# Minibinder mutations against a Nostoc nuclear transport factor 2 family protein

A tyrosine on a β-strand marks the binding site of this target, a nuclear transport factor 2 family protein from an unclassified Nostoc. Its ring offers a surface for packing and its hydroxyl a partner for hydrogen bonds. All structures and effects described here came from computation, not from experiment.

Target sequence: MSTRKVIENYYEYLNNGFAQGDLSKWVGIFAEDFVMDEQLAGRQEGVQPMAILADKMLEGYTKWIMHLRKVLVEGDQAFVLWEVEATTSNGVDINTKGANYYRVKNDKVVYLSNYHDSVPFNTDVAFTSMRT

Starting binder, 66 residues: MEKFKVKFKNKREANRQTRFLLRLKENGMSPEVLAQALKEMIKNSGYNDDDDDDDDYVEVEFEIED

Predicted starting complex, target first:
């Protein structure tokens, strides 16, 4: 499977899983040795934090739709520009843009990092609660 | 060598974007892809080179080898 296809699946599994209330397919895209440097959640290691985050996202948001705007692939690495449409469980609408970096290995995501404006997510409790 | 000047809301946002870009470089993305990624982020940011007079911005210069 190409690096580009893994990235496309990442967003498809996230969007479909959120809409269906089951993010297990999205969690399954992460390698056992996965690491992320996520702007709100901080550094997380392993796949278990992603299963926890998935549950927190389903509790903390009533809407989560990501739009893949640009993908730049080099070998097993990708840079991505995205947009997100989200609504918190308390009714706060979030519409913003961001960027992700991915490294892919054996059809799994082994690393990601991101950058986005943090202000739209000032009321987030899902990602932010992972920082302990 | 290619140089980019980028405007940010404040120093915190400048540091975040700089850290993100440094991770791309540390992970071995080529200078060409880094330059393209930076150009796309500048285009996406909403700040531009117009005569906008936002006095509360921070400007950072990035150098990417050709």
């Amino acid at each position: 499977m190409s690096t580009r296809k893994v990235i496309e699946n990442y967003y498809e599994y996230l969007n479909n899983g959120f809409a269906q209330g089951d993010l297990s397919k999205w969690v399954g895209i992460f390698a056992e040795d996965f690491v992320m440097d996520e702007q709100l959640a901080g550094r997380q290691e392993g796949v278990q934090p992603m299963a926890i985050l998935a549950d927190k996202m389903l509790e903390g948001y009533t809407k989560w739709i990501m739009h893949l705007r640009k993908v730049l692939v080099e070998g097993d690495q990708a840079f991505v520009l995205w947009e997100v449409e989200a609504t918190t469980s308390n009714g706060v609408d979030i519409n913003t843009k961001g960027a992700n970096y991915y490294r892919v290995k054996n059809d799994k995501v082994v690393y990601l990092s991101n950058y986005h404006d943090s202000v739209p997510f000032n009321t987030d409790v899902a990602f932010t609660s992972m920082r302990t | 060598m290619e140089k980019f000047k980028v405007k940010f809301k404040n120093k915190r946002e400048a540091n975040r974007q700089t850290r993100f870009l440094l991770r791309l470089k540390e992970n071995g993305m080529s200078p060409e892809v880094l330059a393209q990624a930076l150009k796309e982020m500048i285009k996406n940011s909403g700040y531009n080179d117009d005569d906008d007079d936002d006095d509360d911005y921070v400007e950072v210069e990035f150098e990417i080898e050709d």

That tyrosine is target Tyr115. The binder began with two helices against the target's sheet, and Phe20 of helix 1 lay between Tyr115 and the target's Phe79 and Tyr101. Each trial mutated the incumbent, the best binder up to that point, and was compared with it.

Trial 1. Glu40Ser ranked about level with the starting design. The helix 2 glutamate had rested against target Lys70. Serine kept that contact and added target Leu81, while binder Gln36 lost target Leu72. The acid seemed dispensable at this stage, but the mutation was not kept.

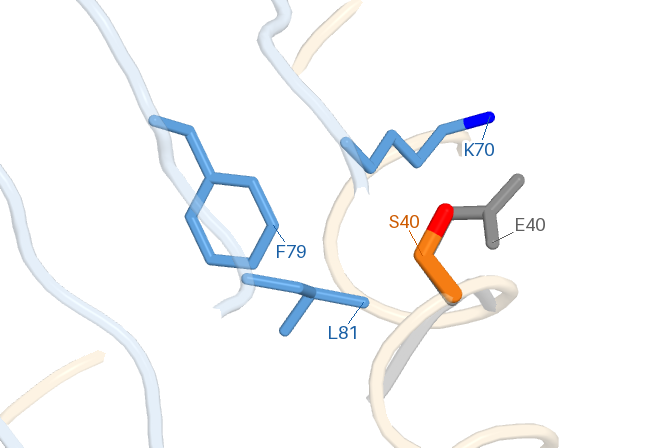
Glu40Ser beside target Lys70, Phe79 and Leu81, with the old side chain gray, the new one orange and target residues blue. Dashes in these pictures mark polar contacts in a single prediction; the text follows the consensus of the predictions, so the two can differ.

Trial 2. Ser45Phe was predicted to stabilize the complex greatly. Serine, in helix 2, had made no lasting contact, whereas the ring reached target Leu81, Lys97, Gly98, Ala99 and Tyr115. Glycine and alanine leave room on a sheet, and a large hydrophobic side chain probably filled it. The variant became the incumbent.

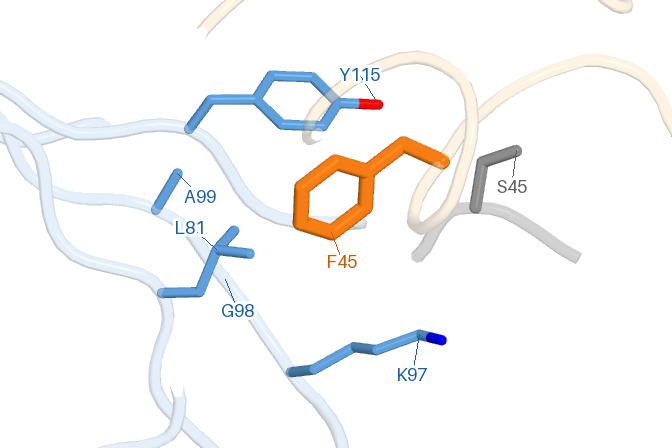
Ser45Phe with target Leu81, Lys97, Gly98, Ala99 and Tyr115.

Trial 3. Arg16Leu/Leu24Asp/Met29His ranked far worse. The variant could not be placed reliably, so only the old contacts offer clues. Arg16 had hydrogen-bonded to target Ser118, Leu24 had touched target Phe79 and Tyr101, and Met29, in the loop between the helices, had also met Tyr101. A carboxylate against aromatic rings was a plausible cost, though no mutation was tested separately.

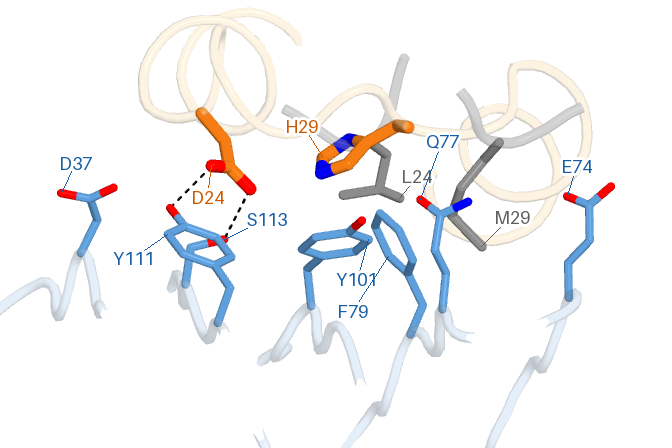
Met29His and Leu24Asp near target Glu74, Gln77, Phe79 and Tyr101.

Trial 4. For Glu13Phe/Arg23Ile/Val33Phe, the predicted effect was strongly negative. In helix 1, Phe13 replaced a hydrogen bond to target Tyr115 with packing, and Ile23 gave up a salt bridge to target Asp37 and a hydrogen bond to target Tyr111. In helix 2, Phe33 spread beyond target Glu74 to Leu72, Val73 and Ala78. The added nonpolar contact apparently did not pay for the lost polar bonds or the extra bulk.

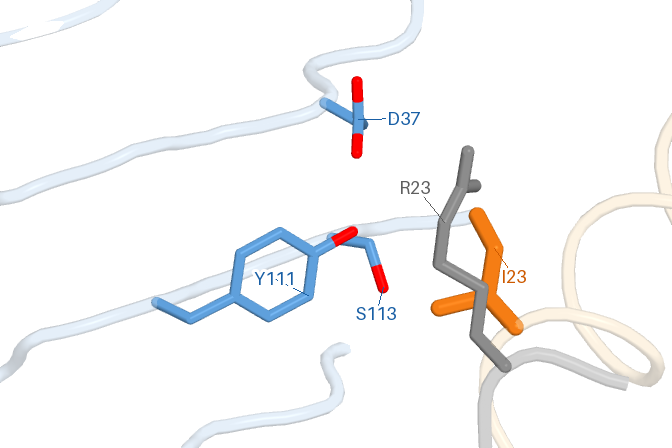
Arg23Ile with target Asp37, Tyr111 and Ser113.

Trial 5. Arg23Asn was expected to help. Arginine had paired with target Asp37 but also lay near the like charge of target Arg43. Asparagine lost the salt bridge, kept a hydrogen bond to target Tyr111 and added one to target Ser113. A short neutral amide likely suited these hydroxyls while avoiding repulsion, and it was carried forward.

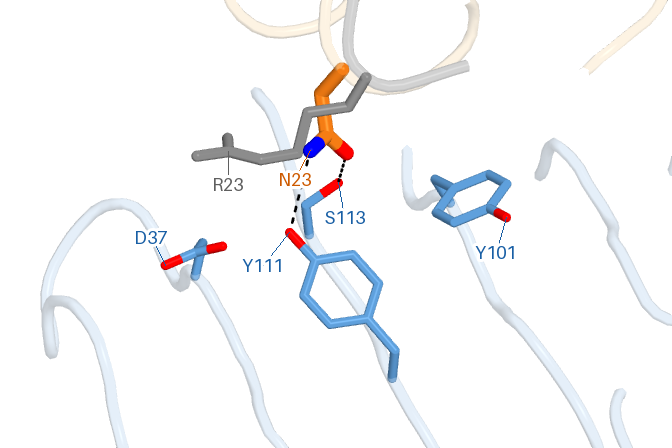
Arg23Asn with target Asp37, Tyr101, Tyr111 and Ser113.

Trial 6. Glu13Phe alone was predicted to destabilize the complex severely. It removed a like-charge approach to target Asp117, but also the hydrogen bond to target Tyr115, and set the ring against the aspartate. A bulky hydrophobe probably fitted this polar edge poorly, which could account for much of trial 4.

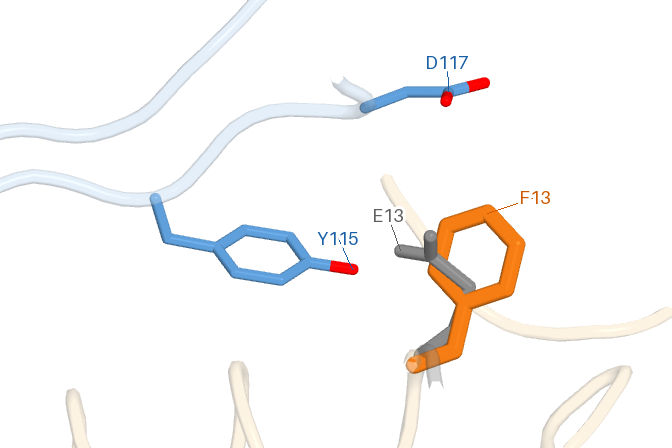
Glu13Phe with target Tyr115 and Asp117.

Trial 7. Met29Ile left the ranking essentially unchanged. Methionine had reached target Gln77, Ala78 and Tyr101, while the branched isoleucine only grazed target Glu74 and Gln77. Those loop contacts seemed to contribute little, and Met29 stayed.

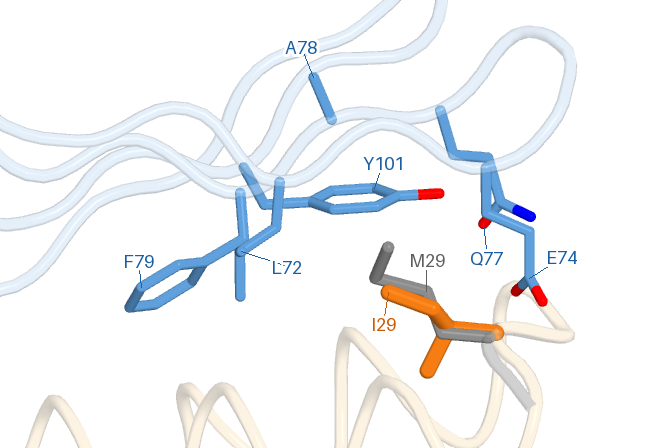
Met29Ile near target Glu74, Gln77, Ala78 and Tyr101.

Trial 8. Gly28Ser/Val33Tyr/Glu40Arg was expected to hurt badly. No dependable binding arrangement emerged. In the incumbent, Glu40 formed a salt bridge with target Lys70, so arginine would have brought like charges together. Tyrosine also added bulk beside target Glu74, and serine may have restricted the loop, so the cause remained open.

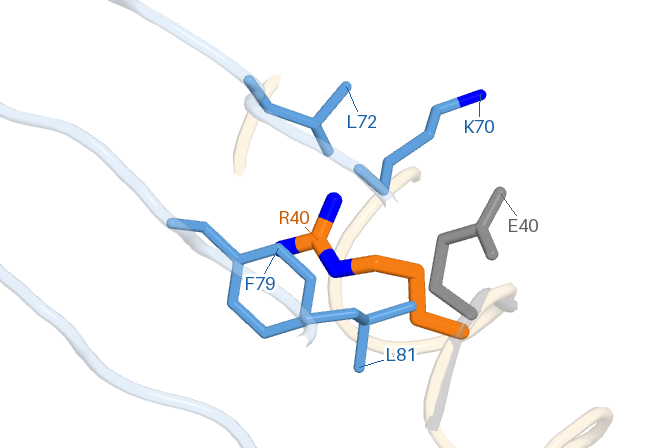
Glu40Arg, with the variant laid onto the earlier design's pose, near target Lys70, Leu72, Phe79 and Leu81.

Trial 9. Phe20Leu/Val33His/Phe45Leu ranked much worse than the incumbent. Its position on the target was uncertain. Phe20 had covered target Phe79, Ala99 to Tyr101 and Ser113 to Tyr115, with Phe45 on the adjoining patch. Shrinking both rings may have removed too much hydrophobic surface, although His33 could also have contributed.

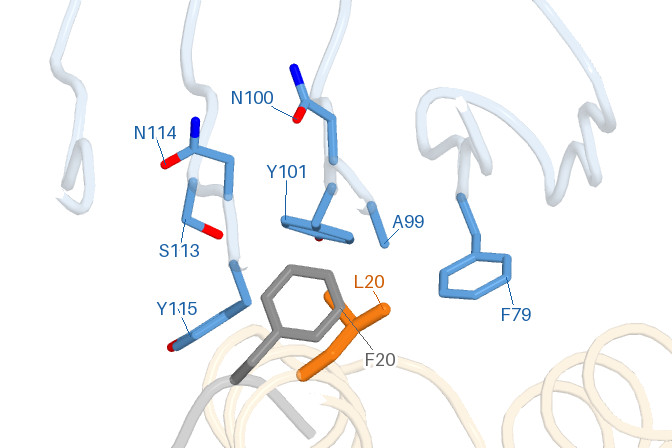
Phe20Leu with target Phe79, Ala99, Tyr101, Ser113 and Tyr115.

Trial 10. Ser30Ala had a negative predicted effect. This loop serine had hydrogen-bonded to target Glu74 through both backbone and side chain, and alanine retained only the backbone bond. Binder Met29 also lost target Gln77. The hydroxyl presumably helped hold the loop against the carboxylate.

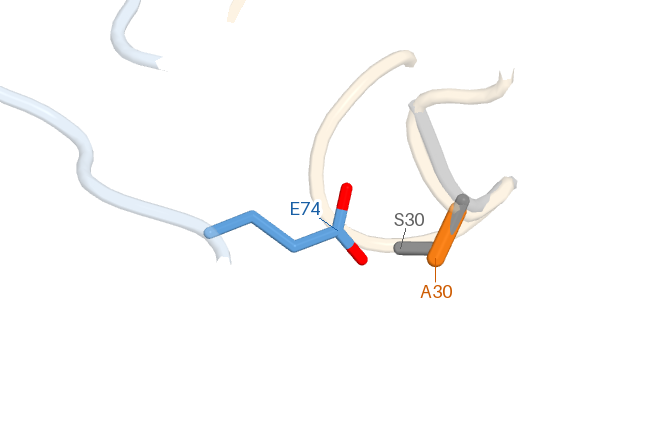
Ser30Ala with target Glu74.

Trial 11. Lys9Arg/Glu13His/Phe45Leu was predicted to destabilize the complex. Arg9, in a loop, turned a faint contact with target Asp117 into a salt bridge, and His13 hydrogen-bonded to target Asp117 and Ser118 in place of Tyr115. Leu45 no longer reached target Ala99, and binder Glu40 lost its salt bridge. The new polar bonds apparently did not offset these losses, whose separate costs were unknown.

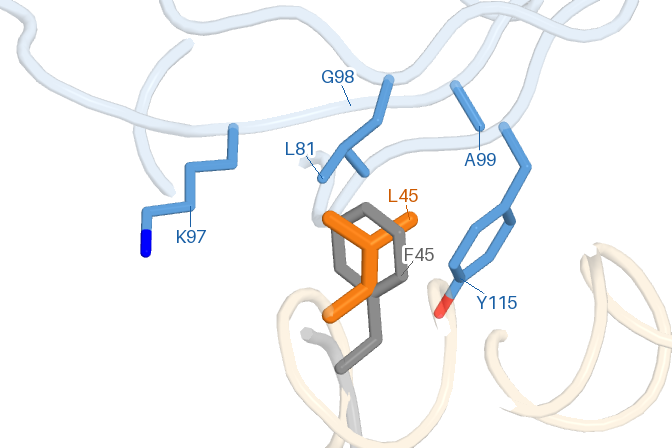
Phe45Leu with target Leu81, Lys97, Gly98, Ala99 and Tyr115.

Trial 12. Asn44Glu was predicted to be neutral. The helix 2 asparagine had touched target Leu81 and Lys97. Glutamate added salt bridges to target Arg69 and Lys97, while binder Phe45 lost target Ala99. Surface salt bridges often barely repay the cost of shedding water, which may have applied here. The incumbent stood.

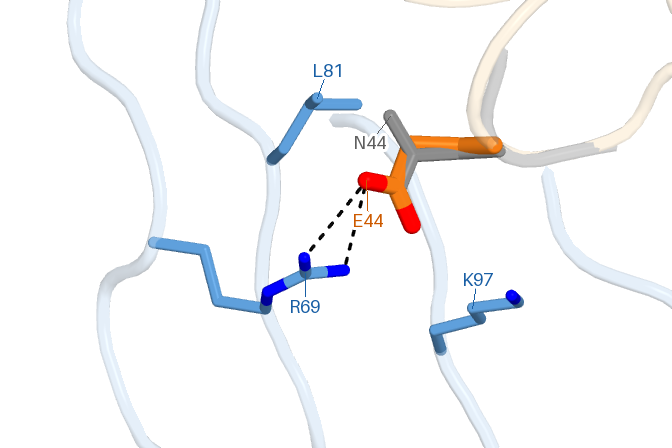
Asn44Glu with target Arg69, Leu81 and Lys97.

Trial 13. Asn27Ser/Val33Ala/Phe45Ile ranked far below the incumbent. Ser27, in helix 1, kept asparagine's contacts and added a hydrogen bond to target Gln77. Ala33 nearly lost target Glu74, and binder Glu40 no longer lay snugly against target Lys70 and Phe79. Ile45 touched the same residues as phenylalanine had. Smaller side chains may have loosened helix 2, but the contacts did not explain so large a drop.

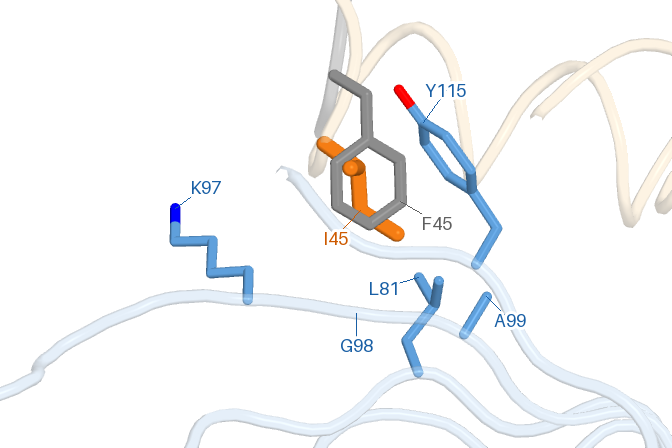
Phe45Ile with target Leu81, Lys97, Gly98, Ala99 and Tyr115.

Trial 14. Asn27Arg was expected neither to help nor to hurt. The contact with target Tyr101 and the backbone hydrogen bond to target Arg103 both persisted. Arginine also reached target Tyr111 but approached the positive target Arg43, and these effects may have cancelled. Asn27 was retained.

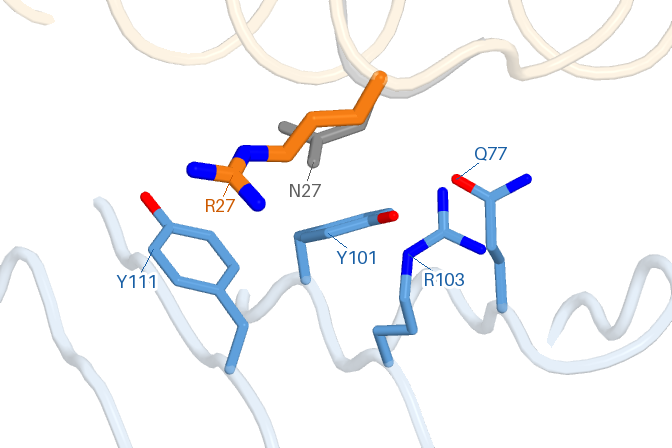
Asn27Arg with target Gln77, Tyr101, Arg103 and Tyr111.

Trial 15. Phe20Ser ranked worse. Of the ring's broad footprint, serine kept only target Tyr115, and binder Glu13 and Gln17 lost their hydrogen bonds to that tyrosine. Binder Arg12 gained a salt bridge to target Asp117, but this probably could not replace burial of the sheet's aromatic center.

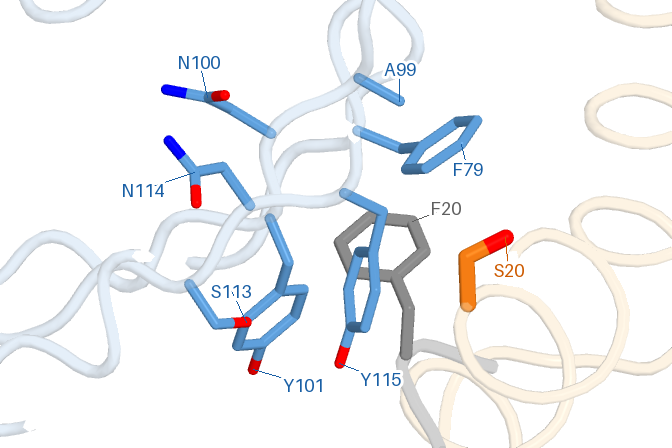
Phe20Ser with target Phe79, Ala99, Tyr101, Ser113 and Tyr115.

Trial 16. Glu13Gln/Met29Leu/Asn44Phe was predicted to stabilize the complex. Phe44 extended asparagine's contacts with target Leu81 and Lys97 to Arg69, Trp82 and Glu83, and its backbone hydrogen-bonded to Lys97. Gln13 removed the charge near target Asp117 and only brushed target Tyr115, which now hydrogen-bonded to binder Tyr47. Leu29 still met target Gln77 and Tyr101. Broader packing and less repulsion were both plausible contributors, but neither was isolated. All three mutations entered the incumbent.

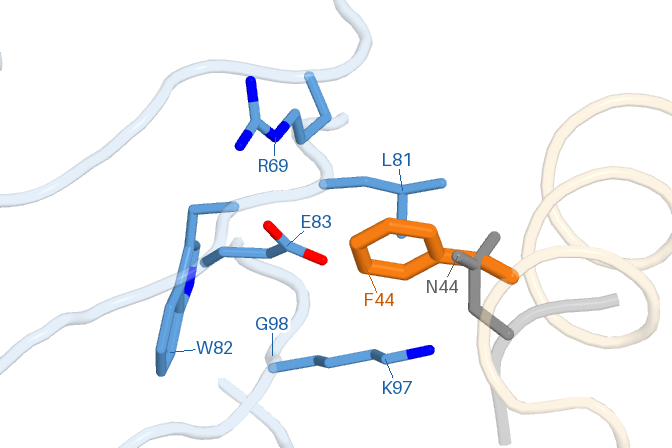
Asn44Phe with target Arg69, Leu81, Trp82, Glu83 and Lys97.

Trial 17. Leu24Met/Val33Ser/Leu38Ile was expected to hurt. Met24 preserved the contacts with target Phe79 and Tyr101, and position 38 in helix 2 had no stable target contact before or after. Ser33 exchanged packing against target Glu74 for a hydrogen bond, while binder Leu29 lost target Tyr101. These modest shifts did not identify a cause.

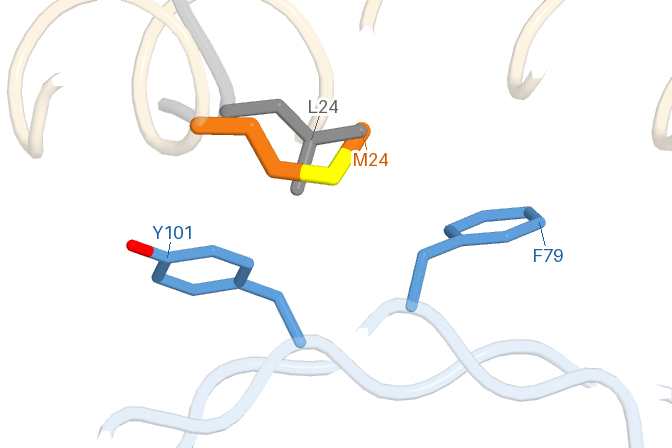
Leu24Met with target Phe79 and Tyr101.

The best design overall came from trial 16 and carried Glu13Gln/Arg23Asn/Met29Leu/Asn44Phe/Ser45Phe. It ranked far better than the start, and its interface was predicted with confidence.

Final binder: MEKFKVKFKNKRQANRQTRFLLNLKENGLSPEVLAQALKEMIKFFGYNDDDDDDDDYVEVEFEIED

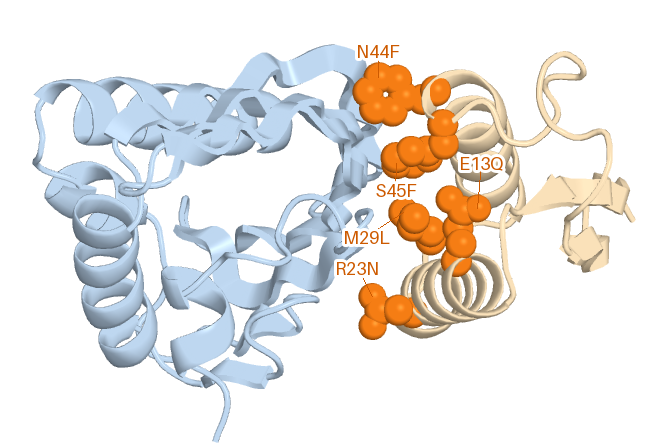
The final complex, with the target pale blue, the binder pale orange and side chains that differ from the start as orange spheres.

The predictions favored covering this target's sheet with aromatic side chains. Binder Phe20 lay among target Phe79, Tyr101 and Tyr115, supported by Leu24, and Phe45 filled the space over target Gly98 and Ala99. Every variant that shrank either ring ranked worse. Phe44 extended the coverage toward target Trp82, though it was only tested alongside other mutations.

Around that core, the predictions favored short polar side chains: Asn23 for target Tyr111 and Ser113, and Ser30 for target Glu74. Positions 27 and 29 tolerated substitution, and extra salt bridges from position 44 brought no predicted gain. The clearest thing to avoid was a bulky hydrophobe at position 13, beside target Asp117. An acid at 24, a positive charge at 40 and any replacement of Val33 also accompanied worse rankings, but only in combinations, so those cautions were less certain.